A protein surface that mixes carboxylates with aromatic rings poses a double problem for an antibody. Charged groups need polar partners to replace the water they lose on binding, while the rings beside them need close-fitting cover. The target here, a nuclear transport factor 2 family protein from an unclassified Neptuniibacter, presented such a surface across strands, loops and a helix.

Target sequence: MDNWLSEYALALSQLNSENLSELSMHLADEVEFRDPFTHTFTHAEFIQVLDDMFNRLDDVRFDIHSHIQSDHMGVLQWTFYASNKYTGEIKFDGMSQVFADQEGKVTYHCDYWDASALMEKVPLMGRVIGFMRKRMSHQKAQV

Starting antibody Fv: VH: EVQLVESGGGLIQPGGSLRLSCVVSGFTVSDYRMSWIRQAPGKGLEWVSVISRGGSTLYADSVKGRFTISRDSSQNTLYLQMNSLRAEDTAVYYCARLSRRYGAWGQGTLVTVSS VL: DIQMTQSPSPLSASVGDRVTITCQASQDIKYYLNWYQQKPGKAPKLLIHDASTLQAGVPSRFSGSGSGTDFTFTISSLQPEDIATYYCQQAYRYHLTFGGGTKVEIK

Predicted complex (target, then binder):
Amino acid sequence: MDNWLSEYALALSQLNSENLSELSMHLADEVEFRDPFTHTFTHAEFIQVLDDMFNRLDDVRFDIHSHIQSDHMGVLQWTFYASNKYTGEIKFDGMSQVFADQEGKVTYHCDYWDASALMEKVPLMGRVIGFMRKRMSHQKAQV
Amino acid sequence: EVQLVESGGGLIQPGGSLRLSCVVSGFTVSDYRMSWIRQAPGKGLEWVSVISRGGSTLYADSVKGRFTISRDSSQNTLYLQMNSLRAEDTAVYYCARLSRRYGAWGQGTLVTVSS
Amino acid sequence: DIQMTQSPSPLSASVGDRVTITCQASQDIKYYLNWYQQKPGKAPKLLIHDASTLQAGVPSRFSGSGSGTDFTFTISSLQPEDIATYYCQQAYRYHLTFGGGTKVEIK
């Protein structure tokens, strides 16, 4: 149980369209997943989110840079890479909060990343988001 | 041994309120996803509400805004607060611990909404 | 919501008969399908998960098959103690919807 997070991090870093079942072995039956767009409450939903990601994106990779475990809770620091013909290359940094049960199975996985950076790559939405970020940027206005 | 025991059912007029309780034993209520399922007399099973291990709550459209699921780990109890009750809410209400590969249910408590 | 359509309902059969119940989901739920047995006056009991995997202690006369949208539950040789209502239940989405139930009776 002491190294459940490092095993999970390794599984995520090796994730591809052919090994989703191997990630599944690290998950509790009722794993809950959350990110800026999605909140799932079943194992099926989480696996589907990952499967959809691989079906819609090319060259998908998670680089896990570091992880910190405190008993049943952990934090991952990563960079996500992907591409497709509509958005081009996709790269963003993020962090995850992860919880595990007494058997080391992940029960909760929440991704934190800046969704507005991704939304800016959608042609119409990107112009709206970019405009609002300029108006809301205190660092540029205050320096 | 896992046990779930519902209580708080009864006869109530339309527009009334009831709070159902489910005392669990053999596990801690906050360690698992917990559900309320109901069954109208002579009818099938209908999902009502769920509270996740992390405390997120979800409701069927038919009860959203009127029912509230909650839990109290110190009493090891799951609750369903039912407000603005309607005749169509008449059912046996089951407390359940459900997952992809597990299902433990109480014996249910009857709620009758009638004038 | 994912709609679960179950047939037949009701079903009458003799002891020893092969009983088949079907369940159709309104969308692809892969193999995330459970079967429950509910005897009169009792809470439901999980028999089968992941479409075809029997729970521990469930007799081998019970079986399940299918994937995607179409699922089948079979009792290979009906016994008197199998008189119950059987429900399919999708475990794909958080609002765990159930089929309408199939009451199995001895004729």

Residues are numbered sequentially along each chain, rather than by an antibody scheme. Antibody residues are labelled heavy or light, and all others belong to the target. Each design was made from, and compared with, the best one so far, called the template. All structures and changes in binding were computational predictions, and none was observed in an experiment.

## Design 1

Heavy R33L + heavy S56G + heavy R100N seemed, in the prediction, to hurt binding. In the starting template, heavy R33 lay against target E30 and hydrogen-bonded to the backbone of F41, heavy S56 hydrogen-bonded to E32, and heavy R100 formed a salt bridge with D29.

The mutations thus took a hydrogen-bond donor or a positive charge from each heavy-chain CDR, plausibly a poor trade opposite an acidic patch. The variant could not be placed reliably on the target, so its own contacts were unknown. The template was kept.

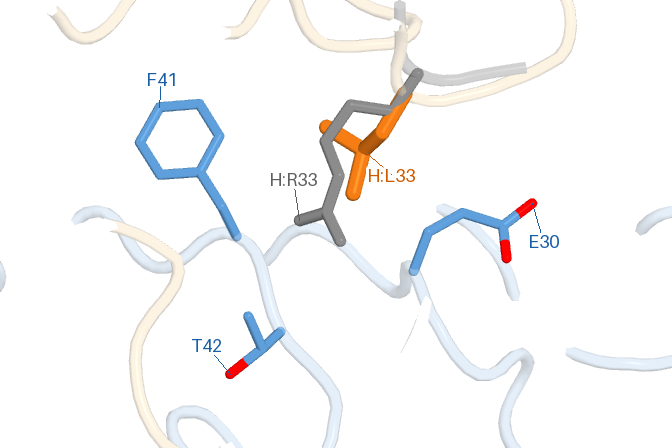
Heavy R33L near target E30, F41 and T42, with the old side chain in gray, the new one in orange and target residues in blue. Each close-up shows one of several predicted models, with close polar atoms joined by dashes; the discussion ignores those that don't recur across predictions.

## Design 2

Against the template, the heavy S56G + light Y92R variant lost on predicted affinity and was set aside. Light Y92, in CDR-L3, had rested on A44 and hydrogen-bonded to Q48 in the target helix. A flexible arginine might cover that surface less well than a ring, and glycine had no hydroxyl to offer E32. Without a dependable structure, either explanation remained conjecture.

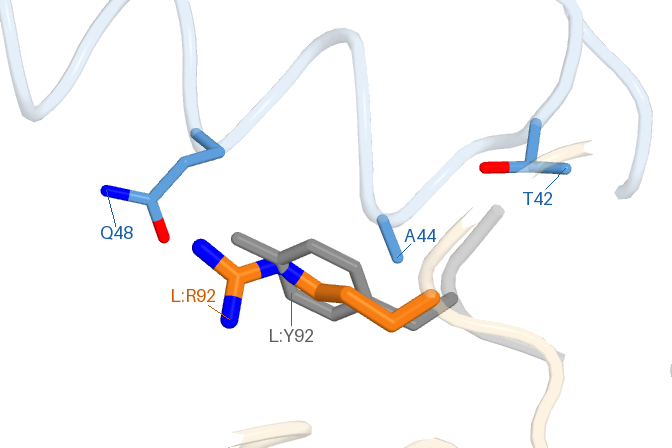
Light Y92R, laid onto the template's pose, beside target T42, A44 and Q48.

## Design 3

The antibody bearing heavy S99N + light Y94R was predicted to stick to the target less well than the template, which stayed in place. Heavy S99, in CDR-H3, had touched E30, while light Y94, in CDR-L3, had leaned on F41. The new binding geometry was uncertain, but removing an aromatic partner of F41 or crowding E30 with a larger side chain could have caused the loss.

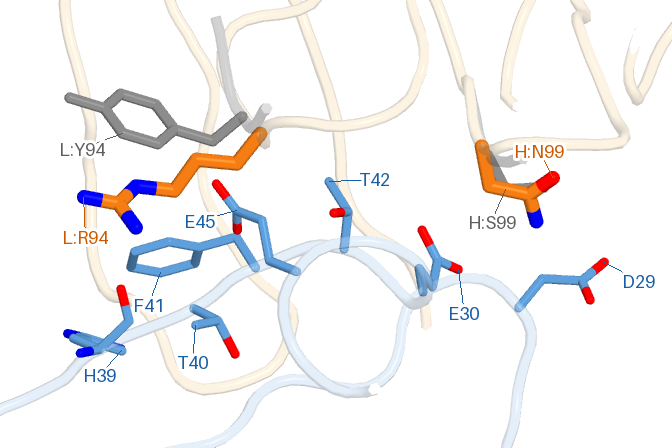
Light Y94R and heavy S99N, superimposed on the template's pose, with target residues including D29, E30, F41 and E45.

## Design 4

Heavy R53Q + light Y92N + light R93P merited a look because it impaired modelled binding. Heavy R53, in CDR-H2, had reached target T107, and light Y92 had engaged the helix, whereas light R93 only grazed T42 and E45. No trustworthy arrangement emerged for the variant. Shorter side chains may have fallen short of their partners, or proline may have reshaped CDR-L3. None of the mutations was retained.

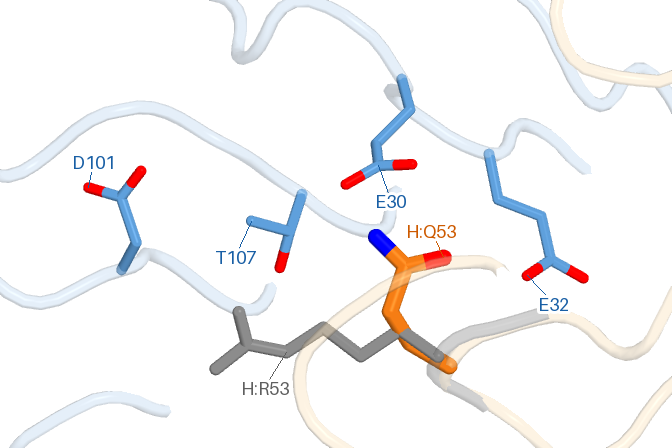
Heavy R53Q, laid onto the template's pose, among target E30, E32, D101 and T107.

## Design 5

With heavy R33Y + heavy S56N, the antibody's predicted hold on the target tightened greatly. Heavy Y33, in CDR-H1, preserved the arginine's contact with E30 and its hydrogen bond to the F41 backbone, and added packing against F41 and a bond to the E32 backbone. Heavy N56, in CDR-H2, kept the serine's bond to E32 while spreading over E32, H39 and F41.

Elsewhere, heavy R53 and heavy R100 gained hydrogen bonds to E30, although the heavy R100 salt bridge to D29 and the light Y94 bond to E45 disappeared. Fuller packing around preserved hydrogen bonds probably outweighed these losses, but the credit could not be divided between the mutations. This design became the template.

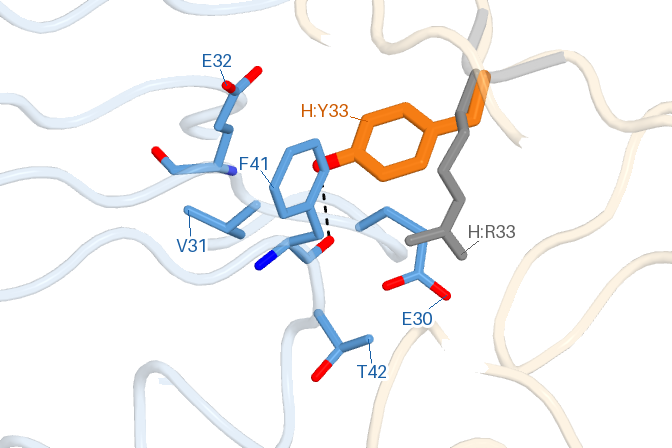
Heavy R33Y with target E30, V31, E32, F41 and T42.

## Design 6

As for heavy N56Q + heavy S99D + light K30S, the antibody ended up with far weaker computed binding, and the template stood. Heavy N56 had fitted against E32, H39 and F41, where an extra methylene might misplace the amide. Aspartate at heavy 99 introduced negative charge at a position that had touched E30, inviting repulsion. Light K30 had only brushed Q48. These readings rested on the template alone, since the variant had no well-defined pose.

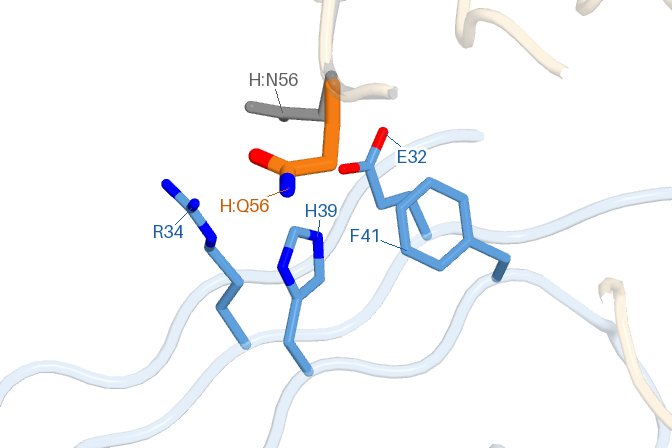
Heavy N56Q, overlaid on the template's pose, near target E32, R34, H39 and F41.

## Design 7

Heavy T57V + light Y32V appeared to hurt predicted binding severely and was discarded. Heavy T57 had scarcely met F41, but light Y32, in CDR-L1, had hydrogen-bonded to H43 and covered H43 and A44. Valine lacked both the reach and the hydroxyl of tyrosine, making this the likelier cause, although there was no reliable model of the new complex to support it.

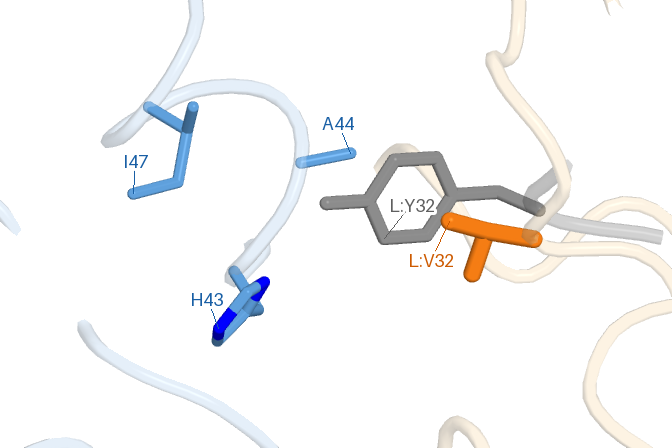
Light Y32V, laid onto the template's pose, opposite target H43, A44 and I47.

## Design 8

Compared with the template, the heavy R53G + heavy G54Q variant lost heavily on predicted affinity. Heavy R53 had bonded to the E30 backbone and lain against T107, while heavy G54 made only glancing contact with E32. Removing the arginine side chain and shifting the flexible glycine by one position may have altered both the contacts and the turn of CDR-H2. The variant's placement was unresolved, and it was not carried forward.

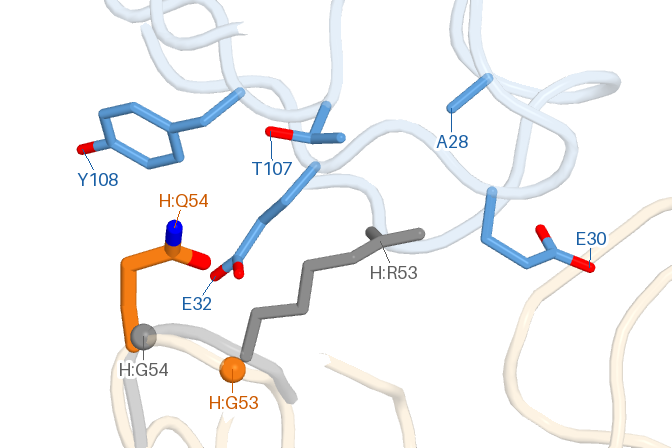
Heavy R53G and heavy G54Q, superimposed on the template's pose, with target A28, E30, E32, T107 and Y108.

## Design 9

The antibody carrying heavy Y33L + light R93K was expected to stick far less well than the template, which was retained. Heavy L33 still touched E30 but gave up the tyrosine's packing on F41 and its bonds to the E32 and F41 backbones. Light R93 had formed a salt bridge with E45 in this template, whereas light K93 hardly reached it. Heavy R53 also lost its bond to E30.

Leucine's inability to hydrogen-bond through its side chain probably contributed. The lysine illustrated a separate point: conserving a charge need not conserve a salt bridge.

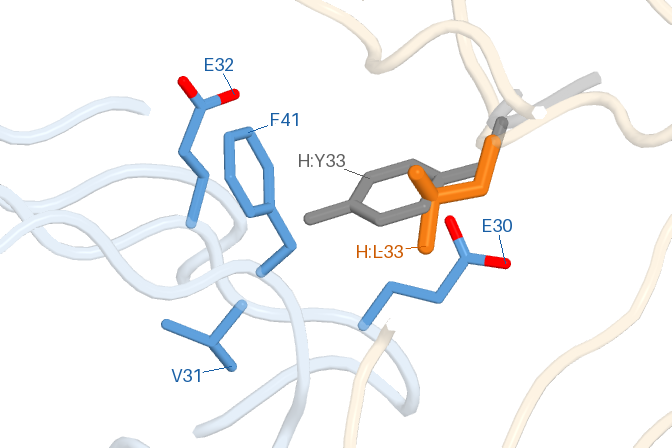
Heavy Y33L beside target E30, V31, E32 and F41.

## Design 10

Heavy G54M + light A91T + light R93T deserved attention because it improved predicted binding. Where glycine had offered almost nothing, heavy M54 stretched across E32, F99 and Y108 on the target strands. Its flexible, nonpolar side chain was chemically well suited to those aromatic rings.

Light T91 remained as marginal to the interface as the alanine, and light T93 surrendered the salt bridge to E45. Packing by heavy N56 on E32 and by light Y92 on Q48 was also lost. The methionine was therefore the most plausible source of the gain, though it was not tested alone. All three mutations entered the template.

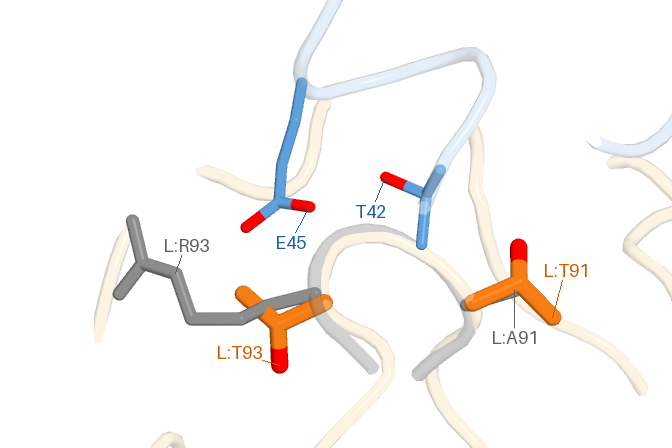
Light R93T and light A91T near target T42 and E45.

## Design 11

With heavy L58A + light Y32L, the modelled grip on the target loosened sharply. Heavy A58, in CDR-H2, still touched F41, albeit with a smaller side chain. Light L32 lost the hydrogen bond to H43 and only skimmed A44, and heavy R100 no longer rested on H43.

New interactions, including a heavy N56 bond to R34 and a restored heavy R100 salt bridge to D29, did not compensate. As in design 7, an aliphatic residue seemed a poor substitute for tyrosine against the helix. The template was unchanged.

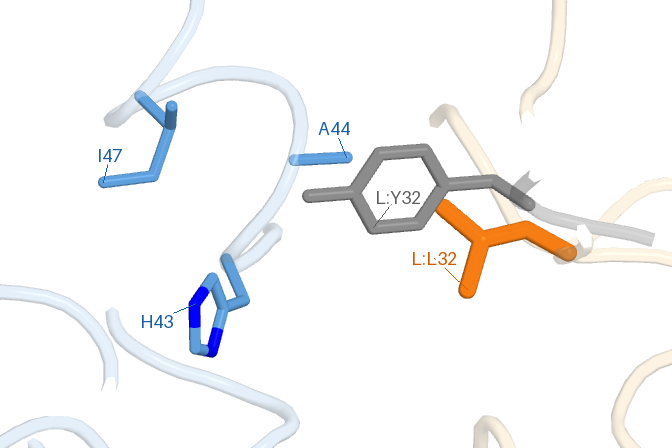
Light Y32L with target H43, A44 and I47.

## Design 12

As for heavy S52T + light H95P, the antibody came out binding better in the prediction and became the new template. Heavy T52, in CDR-H2, kept the serine's bond to E32 and its contact with F41, and now packed against E32 as well. Threonine could supply this extra surface because it added a methyl group without sacrificing the hydroxyl.

Neither residue at light 95 made steady contact with the target. Proline might have acted by stiffening CDR-L3, where light T93 gained a bond to E45. The improvement came even though heavy R53 lost its bond to E30 and heavy N56 its contact with F41.

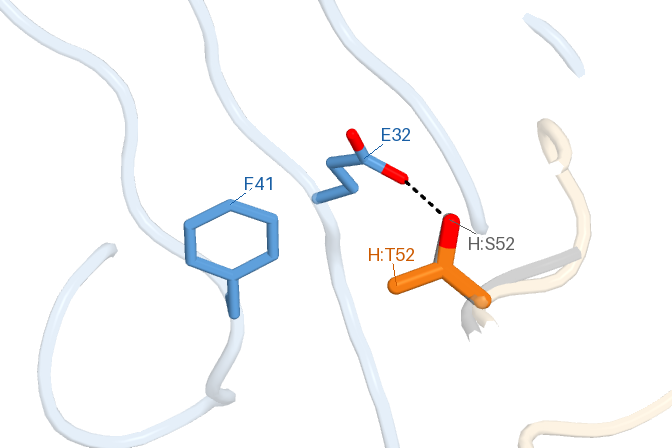
Heavy S52T beside target E32 and F41.

## Design 13

Heavy L98W + heavy R100S + heavy R101K, all in CDR-H3, seemed to weaken computed binding and was dropped. Heavy R100 had bonded to E30 through its backbone and had both bonded to and packed against H43, whereas heavy S100 merely grazed D29. Heavy W98 stayed as peripheral as the leucine, and heavy K101 gained a salt bridge with D29. That added ion pair apparently could not make up for the lost reach to H43.

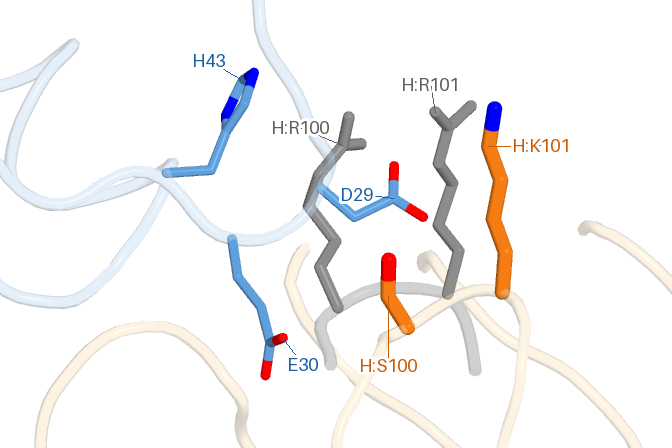
Heavy R100S and heavy R101K with target D29, E30 and H43.

## Design 14

Against the template, the heavy Y33I + heavy M54D + heavy L58M variant fell far behind on predicted affinity and was rejected. Heavy I33 touched E30 but neither covered F41 nor bonded to its backbone. Heavy D54 left F99 and Y108, and although it paired with R34, it also sat close to the like charge of E32. Heavy M58 maintained contact with F41.

Heavy T52 and heavy N56 both lost their bonds to E32, suggesting that the new carboxylate had disturbed its neighbours as well.

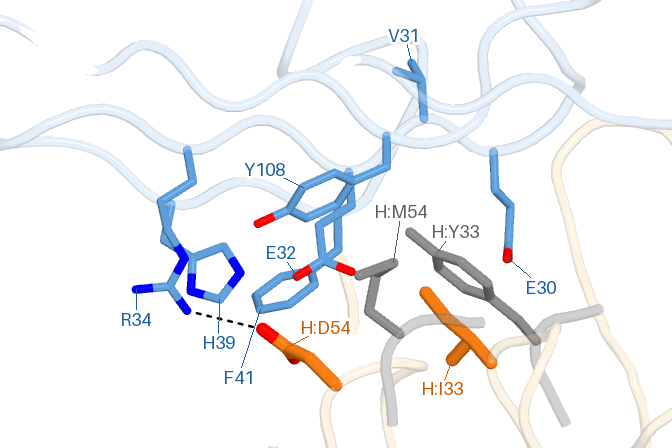
Heavy M54D and heavy Y33I among target residues including E30, E32, R34, F41 and Y108.

## Design 15

The antibody bearing heavy Y33K + light Y32N was predicted to adhere less well than the template, which again remained. Heavy K33 preserved the bond to the F41 backbone but not the packing on that residue. Light N32 lost H43 and scarcely met A44, so polarity without length was apparently insufficient there. Heavy R100 regained its salt bridge to D29 while losing its bond to E30, and the bonds from heavy S99 to D29 and light K30 to Q48 also disappeared.

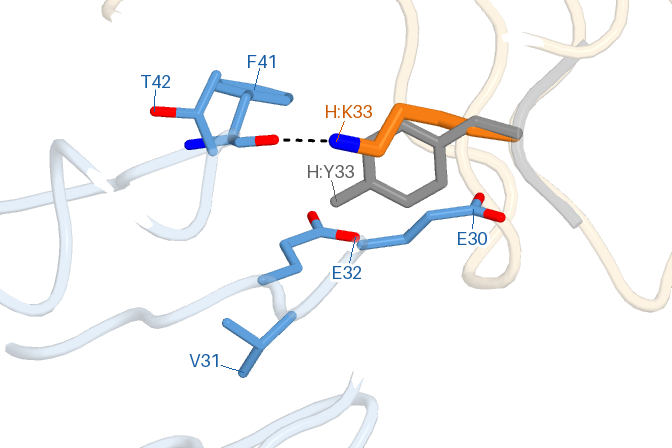
Heavy Y33K near target E30, V31, E32, F41 and T42.

## Design 16

Heavy Y33R + heavy N56T was instructive because it left predicted binding about where it had been. Heavy R33 no longer packed on F41 but still bonded to its backbone and touched E30. Heavy T56 kept the bond to E32 and exchanged contact with H39 for F41. Heavy T52 slipped off F41, while heavy R53 reached D101 and heavy R100 bonded to the D29 backbone.

Different side chains could evidently serve in this background, perhaps because their hydrogen bonds survived. The tie left the template in place.

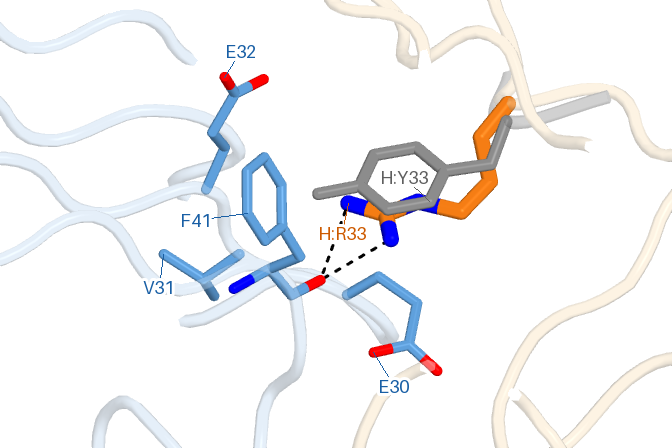
Heavy Y33R with target E30, V31, E32 and F41.

## The final design and the target's preferences

Design 12 was the best overall, with a confidently modelled interface and far better predicted binding than the starting antibody. It carried heavy R33Y + heavy S52T + heavy G54M + heavy S56N + light A91T + light R93T + light H95P.

Final sequence: VH: EVQLVESGGGLIQPGGSLRLSCVVSGFTVSDYYMSWIRQAPGKGLEWVSVITRMGNTLYADSVKGRFTISRDSSQNTLYLQMNSLRAEDTAVYYCARLSRRYGAWGQGTLVTVSS VL: DIQMTQSPSPLSASVGDRVTITCQASQDIKYYLNWYQQKPGKAPKLLIHDASTLQAGVPSRFSGSGSGTDFTFTISSLQPEDIATYYCQQTYTYPLTFGGGTKVEIK

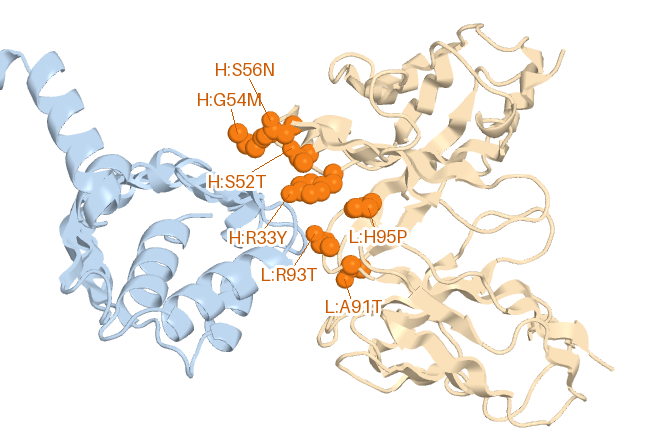
The whole final complex, with the target in pale blue, the antibody in pale orange and the side chains that differ from the start as orange spheres.

Because mutations always came in groups, preferences at single positions were inferences. Around target E30, E32 and F41, the predictions favored side chains that combined hydrogen bonding with packing. At heavy 33 this meant a long donor able to reach the F41 backbone, either tyrosine or, alongside heavy T56, arginine. Target E32 was best served by compact, neutral donors: threonine at heavy 52 and asparagine or threonine at heavy 56. Nonpolar cover came from methionine at heavy 54, over F99 and Y108, and leucine at heavy 58, over F41.

The predictions also favored keeping the long arginines at heavy 53 and heavy 100, which reached T107 and H43, and the tyrosines at light 32, light 92 and light 94, which lined the helix and the loop before it. They disfavored designs that put aliphatic residues at heavy 33, glycine or glutamine at heavy 56, smaller side chains at light 32, or aspartate beside the target's carboxylates. Salt bridges alone were a poor guide, since several weaker designs gained one and two improved designs lost one. Acidic as this site was, the predictions favored close packing around well-placed hydrogen bonds over additional ion pairs.